Target, a CoA-binding domain-containing protein from Halanaerobiales: MDLKEKTMNLKNWAVVGATDKEDRMGYKIVERLKENGYNVFPVHPKLKEVAGLQCYADLSQIEAKIDVVDIVVNPQIGIKVMETIQKEGIKYAWLQPGTRSDEIRDYAAENDIELVENCIYASLGA

Starting binder, a 90-residue minibinder: NEIERIIREDKEEFKEIFIGGGYRSRKRRREDAIAYFSQIVRYQILPGLGYDDDDDDLSFEELLKKIKKNLKNYSKVFQKFYKSFLKVIQ

In silico complex, binder last:
């Protein structure tokens, strides 16, 4: 079972870069994950709610055990998210289009974080 | 260089947006194309966008105006990508 398929079977997903702007991927991803039966934990530094779900200011504030982090922020912020992923002991991350960089790839390899460079929104349907 | 890599590597996962065979409606295809393009442009093309909340305040229409104004200054790969995107959302 490949890494994409394996991670899609895991239920606790944090979305870093979630937003209440309905025309952005960060909203559409939260909505589609929710619609597909995932336990979704939106993360945004200022928002309190996204798509009807409680929003967390930081990944570290989520009490549930997170299986997968979906990264929907620019790479300069994303490298800092990778550091938090490592500290929390999270093993899997997805990198949405536009969020990818060699720095993030190198960090993941050095810290045993398995990356899926794919869009979860596209993968769950059209 | 990095934008060329992004466009080439991401193309396969979003080929349904640009080919059209996988969508049940034009509305959904258009909405997804807008979200996908916006994310690429805000994070990789326009300096400063996506670094903090103030940079994310640009509407999609304002984003397109900035791209159109400077289109000739971007790489040929990006210009071709932009034209393909416009065909999808028309």
């Amino acid at each position: 079972m490949d890494l994409k398929e394996k991670t899609m079977n895991l239920k606790n997903w944090a979305v870093v870069g979630a937003t209440d702007k309905e025309d952005r991927m960060g909203y559409k991803i939260v909505e589609r994950l929710k619609e597909n039966g995932y336990n979704v934990f939106p993360v945004h530094p200022k928002l309190k709610e996204v798509a009807g779900l409680q929003c967390y200011a930081d990944l570290s504030q989520i009490e549930a055990k997170i299986d997968v982090v979906d990264i929907v922020v620019n790479p300069q912020i994303g490298i800092k998210v990778m550091e938090t992923i490592q500290k929390e002991g999270i093993k899997y991350a997805w990198l949405q289009p536009g969020t990818r960089s060699d720095e993030i790839r190198d960090y993941a390899a050095e810290n045993d974080i398995e990356l899926v460079e794919n869009c979860i929104y596209a993968s769950l349907g059209a | 260089n990095e934008i060329e890599r992004i466009i080439r590597e991401d193309k396969e996962e979003f080929k349904e947006i640009f080919i059209g065979g996988g969508y049940r409606s034009r509305k959904r295809r258009r909405e997804d194309a807008i979200a996908y393009f916006s994310q690429i442009v805000r994070y990789q093309i326009l300096p400063g966008l996506g670094y903090d909340d103030d940079d994310d305040d640009l509407s999609f229409e304002e984003l397109l105006k900035k791209i159109k104004k400077n289109l000739k200054n971007y790489s040929k790969v990006f210009q071709k990508f932009y034209k393909s995107f416009l065909k999808v959302i028309q």

The site centres on the target's M25 and its loops V72–N74 and P97–T99, which meet the binder's second helix. The first helix faces target R100, D102 and E117–C119, with target Y121–A126 forming another edge. All binding outcomes are computed from predicted structures; nothing is measured. Each variant is built on the best design so far, called the reference, and compared with it.

## Variant 1: E13R and Y23I

Q: Is the E13R, Y23I variant predicted to strengthen or weaken binding?

A: Predicted to weaken it. In the binder's first helix, E13 forms a salt bridge with target R100, rests against N118 and hydrogen-bonds to the C119 backbone. Arginine instead bonds to target N118 and brings its positive charge near K4. In the binder's loop, I23 loses the contact Y23 makes with target A126. Either change could be responsible.

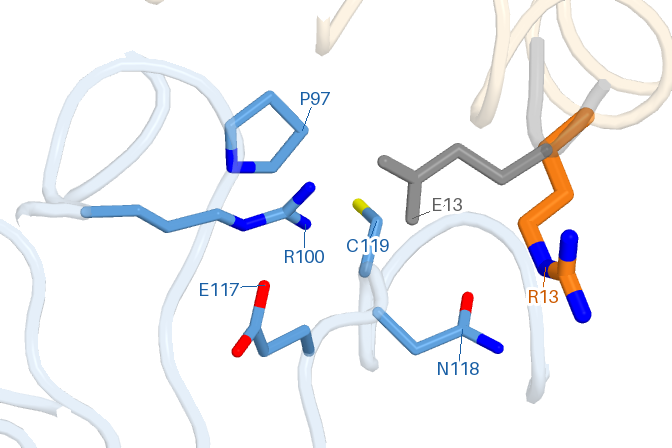
E13R near target R100, N118 and C119, with the old side chain gray, the new one orange and target residues blue. In every panel, a dashed line is a polar contact in that particular model; the text counts only contacts that most of the models share.

## Variant 2: E13K

Q: Is E13K a predicted improvement over the reference?

A: No, it is a step backward. Lysine trades the glutamate's contacts for a hydrogen bond to target N118. New contacts from binder L49 and Y51 do not make up the difference. A positive side chain probably sits poorly so near target R100.

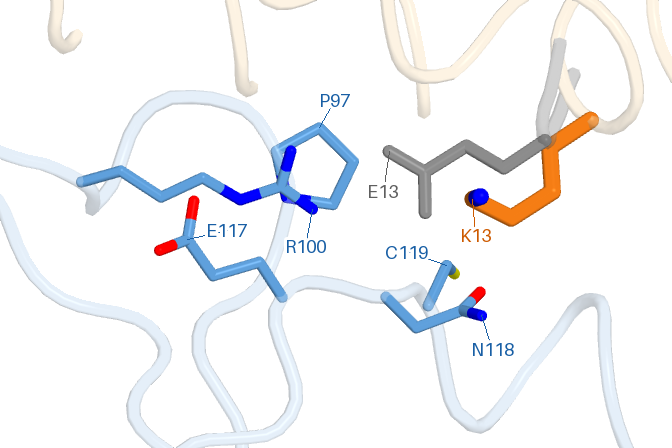
E13K beside target R100, N118 and C119.

## Variant 3: R28P and Y36F

Q: What do R28P and Y36F do to predicted target engagement?

A: Probably no change, so neither is kept. Both sit in the binder's second helix. Y36 touches target P97, whereas the more hydrophobic phenylalanine also reaches M25, C119 and Y121. Proline removes a positive charge near target R32, but binder R29 now approaches that residue, and binder D10 loses its salt bridge. Gains and losses may cancel.

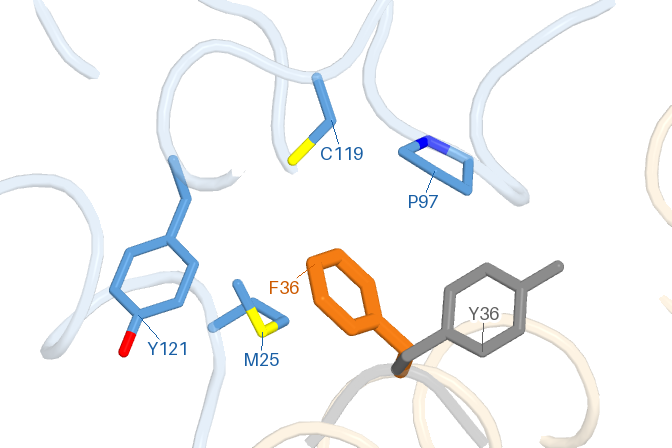
Y36F among target M25, P97, C119 and Y121.

## Variant 4: E13Q and S38E

Q: Are E13Q and S38E together expected to strengthen or weaken binding?

A: Expected to strengthen it, and both enter the reference. Neutral Q13 gives up the salt bridge to target R100 but keeps the C119 backbone bond, hydrogen-bonds to N118 and S123, and touches A122. Binder position 38, in the second helix, only grazes the target before and after.

The pose shifts: binder R28 now bonds to the backbone of target Y121, A122 and L124, while binder D32 leaves target K28 and Y121. The new hydrogen bonds may explain the gain, though neither change is tested alone.

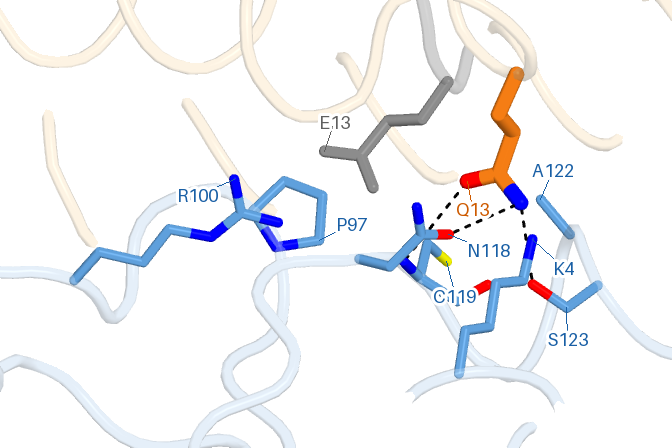
E13Q with target R100, N118, C119, A122 and S123.

## Variant 5: R28D and Q44Y

Q: Does the R28D, Q44Y variant improve on the reference?

A: No, it is predicted to be a large step backward. In the reference, binder R28 donates hydrogen bonds to the target backbone, which an aspartate side chain cannot do, and binder Q44 lies against target G98. The variant has no reliably modelled position on the target, so its contacts cannot show which change matters.

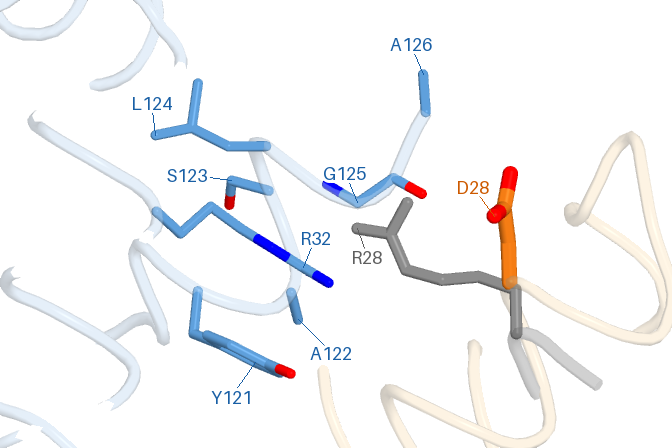
R28D with target R32 and Y121–A126.

## Variant 6: Y43F

Q: What is the predicted consequence of Y43F for engagement?

A: Probably weaker engagement. In the binder's second helix, Y43 nestles against target V72–N74, G98 and T99 and hydrogen-bonds to the V72 backbone. Phenylalanine keeps the packing but lacks the hydroxyl for that bond. Binder I6 and Y51 also lose contacts, so the cost may not come from the hydroxyl alone.

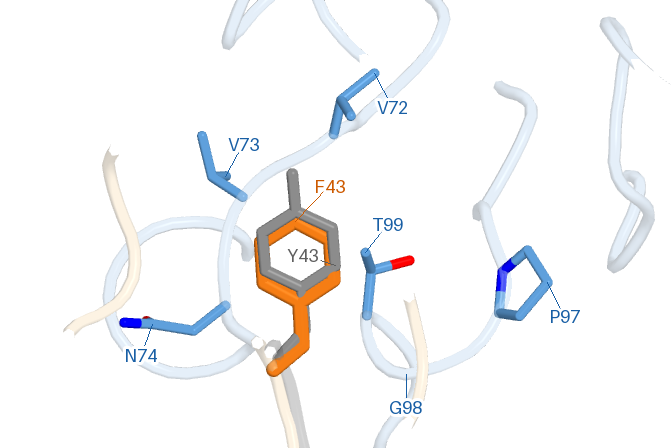
Y43F beside target V72–N74 and P97–T99.

## Variant 7: R5N and R42Y

Q: Is the R5N, R42Y variant predicted to strengthen or weaken binding?

A: Neither; predicted binding stays about the same, and the reference stands. In the binder's first helix, R5 pairs with target D102 but lies near positive R105. Asparagine exchanges both for a hydrogen bond to target E117. In the second helix, Y42 keeps the arginine's contact with target R24 without the repulsion. That relief may be offset by the lost salt bridge and lost hydrogen bonds from binder Q13 and D56.

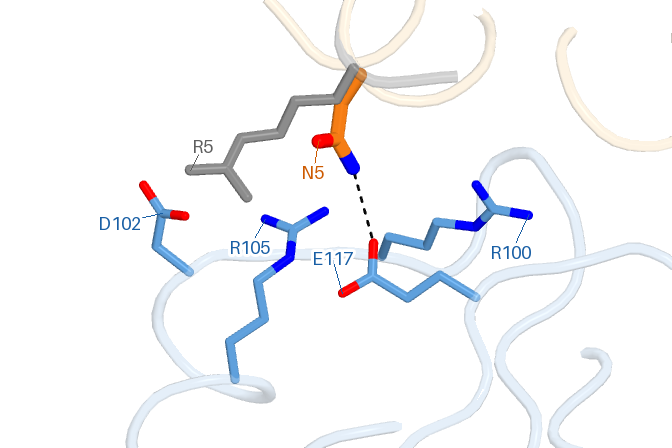
R5N near target D102, R105 and E117.

## Variant 8: D10A and D32S

Q: Do D10A and D32S improve modelled binding over the reference?

A: No, they set it far back. Alanine in the binder's first helix cannot replace D10's salt bridge to target R100. In the second helix, D32 rests against target A122, which serine scarcely reaches. Binder Q13 also loses its hold on target C119 and A122. The missing charge pair is a plausible cause, but it is not isolated.

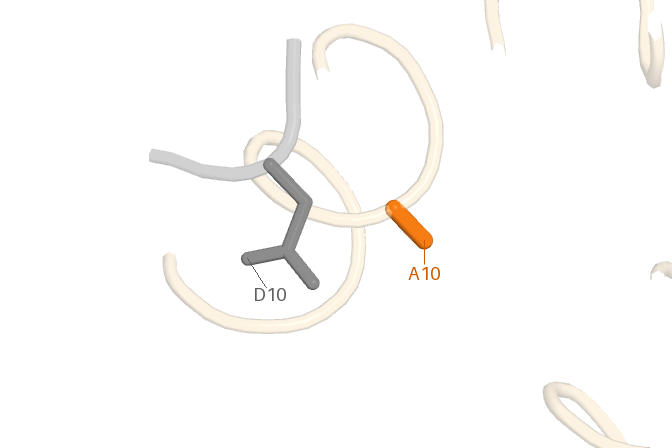
D10A, with the old binder laid onto the new pose and no target residue close enough to draw.

## Variant 9: V41I and Y43N

Q: How are V41I and Y43N expected to affect engagement?

A: Probably much weaker engagement. Binder position 41, in the second helix, has no lasting target contact with either side chain. Binder N43 bonds to the target P97 backbone and touches G98, but loses the tyrosine's contacts with V72–N74 and T99. Losing the broad aromatic surface is the likelier cause, although V41I could contribute.

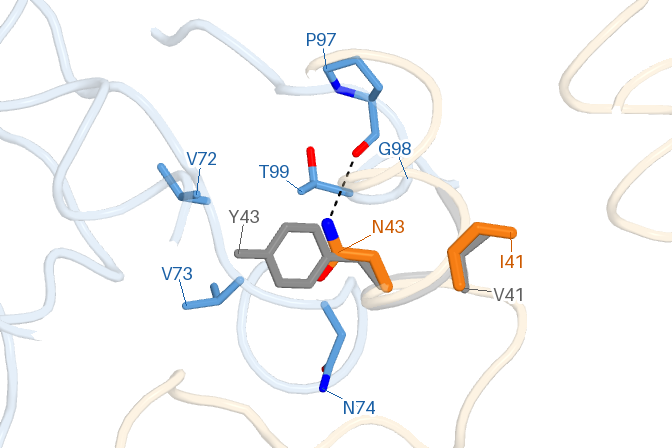
Y43N and V41I with target V72–N74 and P97–T99.

## Variant 10: A35S and D52N

Q: Are A35S and D52N predicted to strengthen or weaken binding?

A: Predicted to weaken it. A35, in the binder's second helix, sits against target M25 and Y121. Serine keeps those contacts but puts a hydroxyl in largely nonpolar surroundings. In a binder loop, D52N removes a salt bridge to target R24, and neighbouring binder Y51 loses packing. Either change could account for the decline.

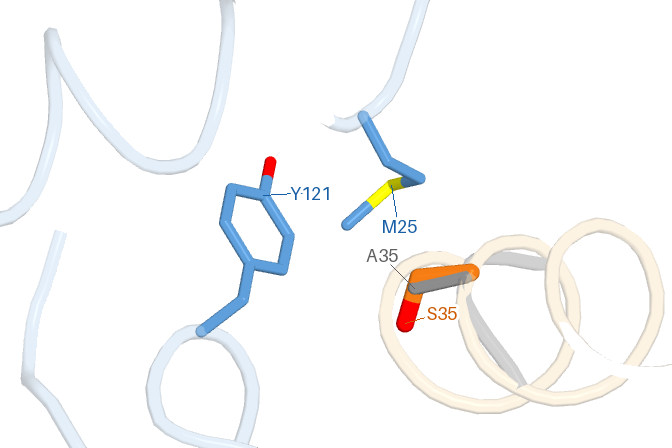
A35S beside target M25 and Y121.

## Variant 11: R28Q

Q: Is R28Q an improvement over the reference?

A: No, predicted binding is far worse. Binder R28 bonds to the backbone of target Y121, A122 and L124, whereas glutamine merely brushes G125. In this pose, arginine's reach and hydrogen-bond donors appear to outweigh its repulsion from target R32. The tolerated R28P in variant 3 comes before these bonds exist.

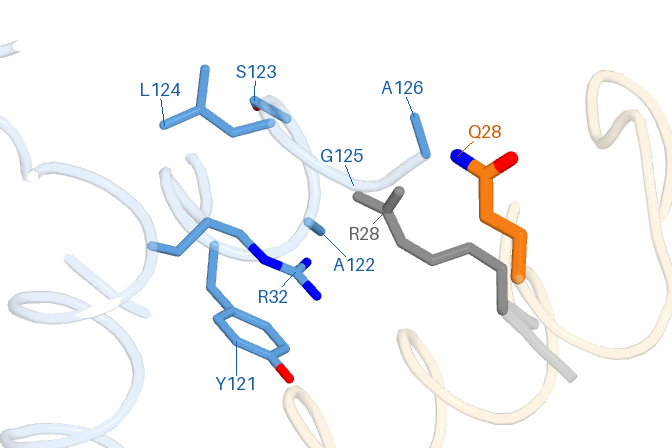
R28Q near target R32 and Y121–A126.

## Variant 12: R28A and D54A

Q: What do R28A and D54A mean for predicted engagement?

A: Probably much weaker engagement. Alanine removes binder R28's bonds to the target backbone, the pose shifts, and binder E2 and R5 lose contacts with target R105. Binder loop position 54 has no persistent target contact either way. Given variant 11, R28A is the likelier cause.

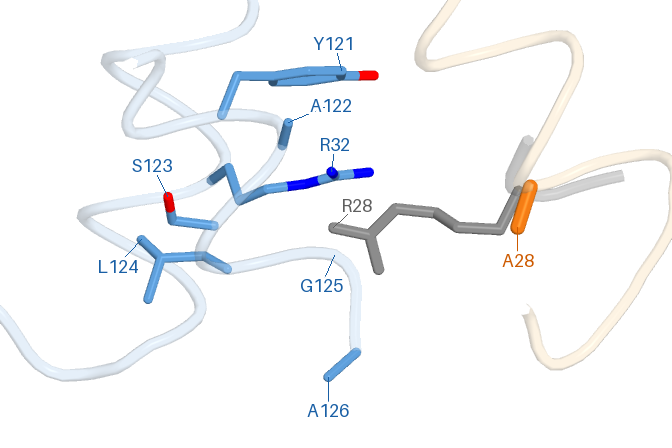
R28A alongside target R32 and Y121–A126.

## Variant 13: Q44Y

Q: Is Q44Y alone predicted to strengthen or weaken binding?

A: Predicted to weaken it greatly. Both side chains touch target G98 from the binder's second helix, while binder Y51 and D53 lose contact with target H44. These differences do not readily explain so large a drop. A bulky ring may fit poorly against the glycine loop.

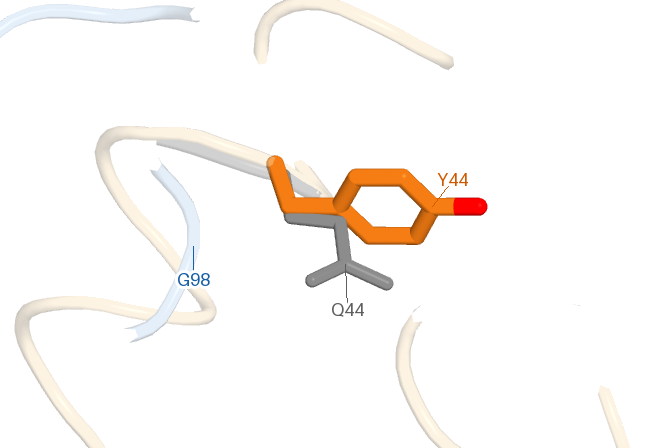
Q44Y beside target G98.

## Variant 14: D10E

Q: Is D10E a predicted improvement over the reference?

A: Yes, an improvement, and it is carried forward. Glutamate keeps the salt bridge to target R100, and also lies against that residue and hydrogen-bonds to the G98 backbone. Its extra methylene probably supplies the reach. The pose shifts, with binder E2 leaving target R100 and R105 to bond to the D102 backbone, and binder I6 meeting target S101.

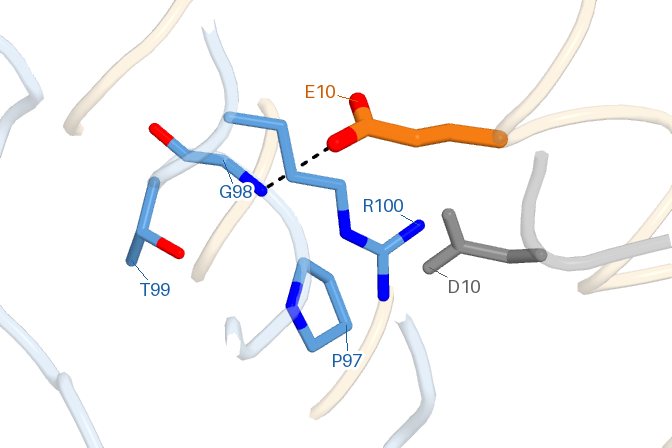
D10E near target P97–R100, with the old binder laid onto the new pose.

## Variant 15: Y43F

Q: With E10 in the binder, what is the predicted consequence of Y43F?

A: Probably no change in engagement, so tyrosine stays. Phenylalanine again loses the bond to the target V72 backbone while preserving the ring's packing. Since the same change is costly in variant 6, the hydroxyl's value seems to depend on the pose and the rest of the interface.

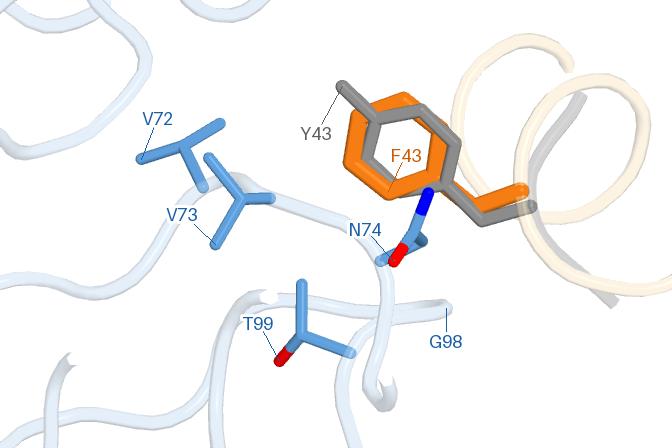
Y43F with target V72–N74, G98 and T99.

## Variant 16: Y23M

Q: Is Y23M expected to strengthen or weaken binding?

A: Expected to weaken it. Binder loop residue Y23 now bonds to the target A122 backbone and lies against G125 and A126. Methionine maintains none of this, and binder R28 loses its current bond to the target G125 backbone. The tyrosine may help steady this edge of the interface.

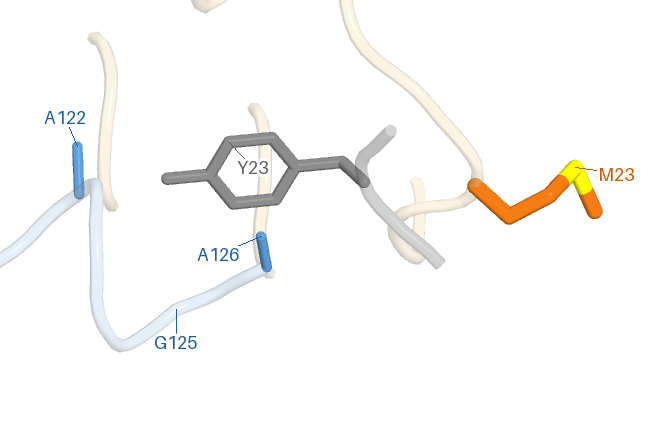
Y23M near target A122, G125 and A126.

## Variant 17: F18P

Q: Does F18P improve on the reference?

A: No, predicted binding is on par, and the change is not kept. In the binder's first helix, F18 touches target A122; proline does not, and binder Y23 loses its contacts too. However, binder I19 gains contacts with target K4 and A122, and binder R24 bonds to the target A122 backbone. Proline may rearrange this region into a comparable fit.

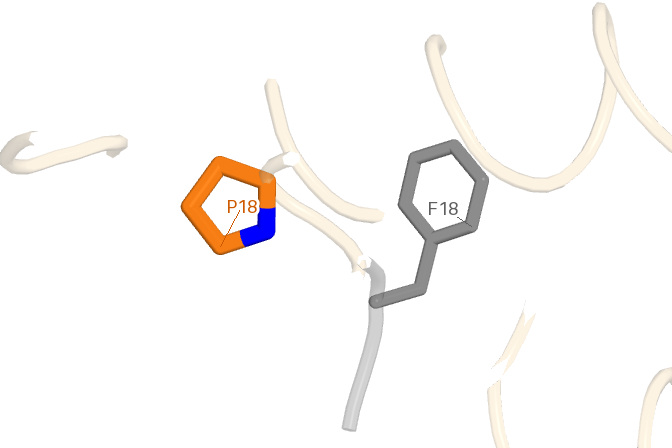
F18P, with the old binder overlaid on the new pose and no target residue near enough to show.

## The best design

The best design is variant 14, which carries D10E, E13Q and S38E. It is predicted to bind far better than the starting binder, with a confidently modelled interface.

Its sequence: NEIERIIREEKEQFKEIFIGGGYRSRKRRREDAIAYFEQIVRYQILPGLGYDDDDDDLSFEELLKKIKKNLKNYSKVFQKFYKSFLKVIQ

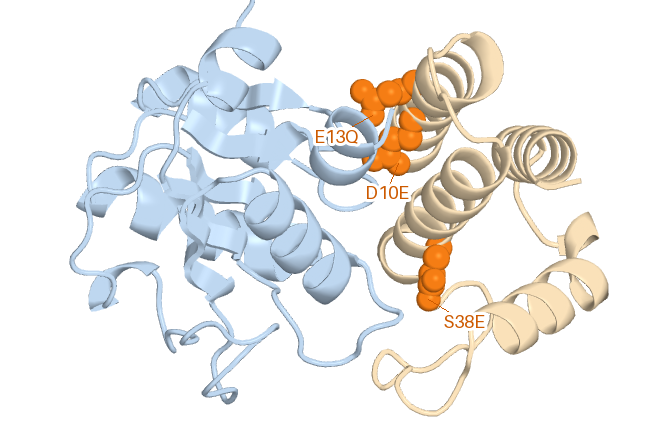
The final complex, with the target pale blue, the binder pale orange and the side chains changed by D10E, E13Q and S38E as orange spheres.

## What this target wants

On the binder's first helix, the predictions favor glutamate at position 10, long enough to pair with target R100 and reach the G98 backbone. At binder position 13 they favor neutral, hydrogen-bonding glutamine, although it is tested only alongside S38E.

On the second helix, they favor arginine at 28 to reach the target backbone around Y121–G125, and an aromatic ring at 43 between the target's V72–N74 and G98–T99. Tyrosine is the safer ring, though phenylalanine matches it in the final design. Binder position 44 suits glutamine against target G98. Binder A35, Y36, Q39 and I40 cover the nonpolar patch around target M25 and P97, though none is tested alone. In the binder's loop, tyrosine is preferred at 23.

The predictions argue against a positive charge at binder position 13, a shorter side chain at 28 once its backbone bonds form, methionine at 23 and tyrosine at 44. With less certainty, because the evidence comes from paired changes, they also discourage removing the acid at 10, adding a hydroxyl at 35 or giving up the ring at 43.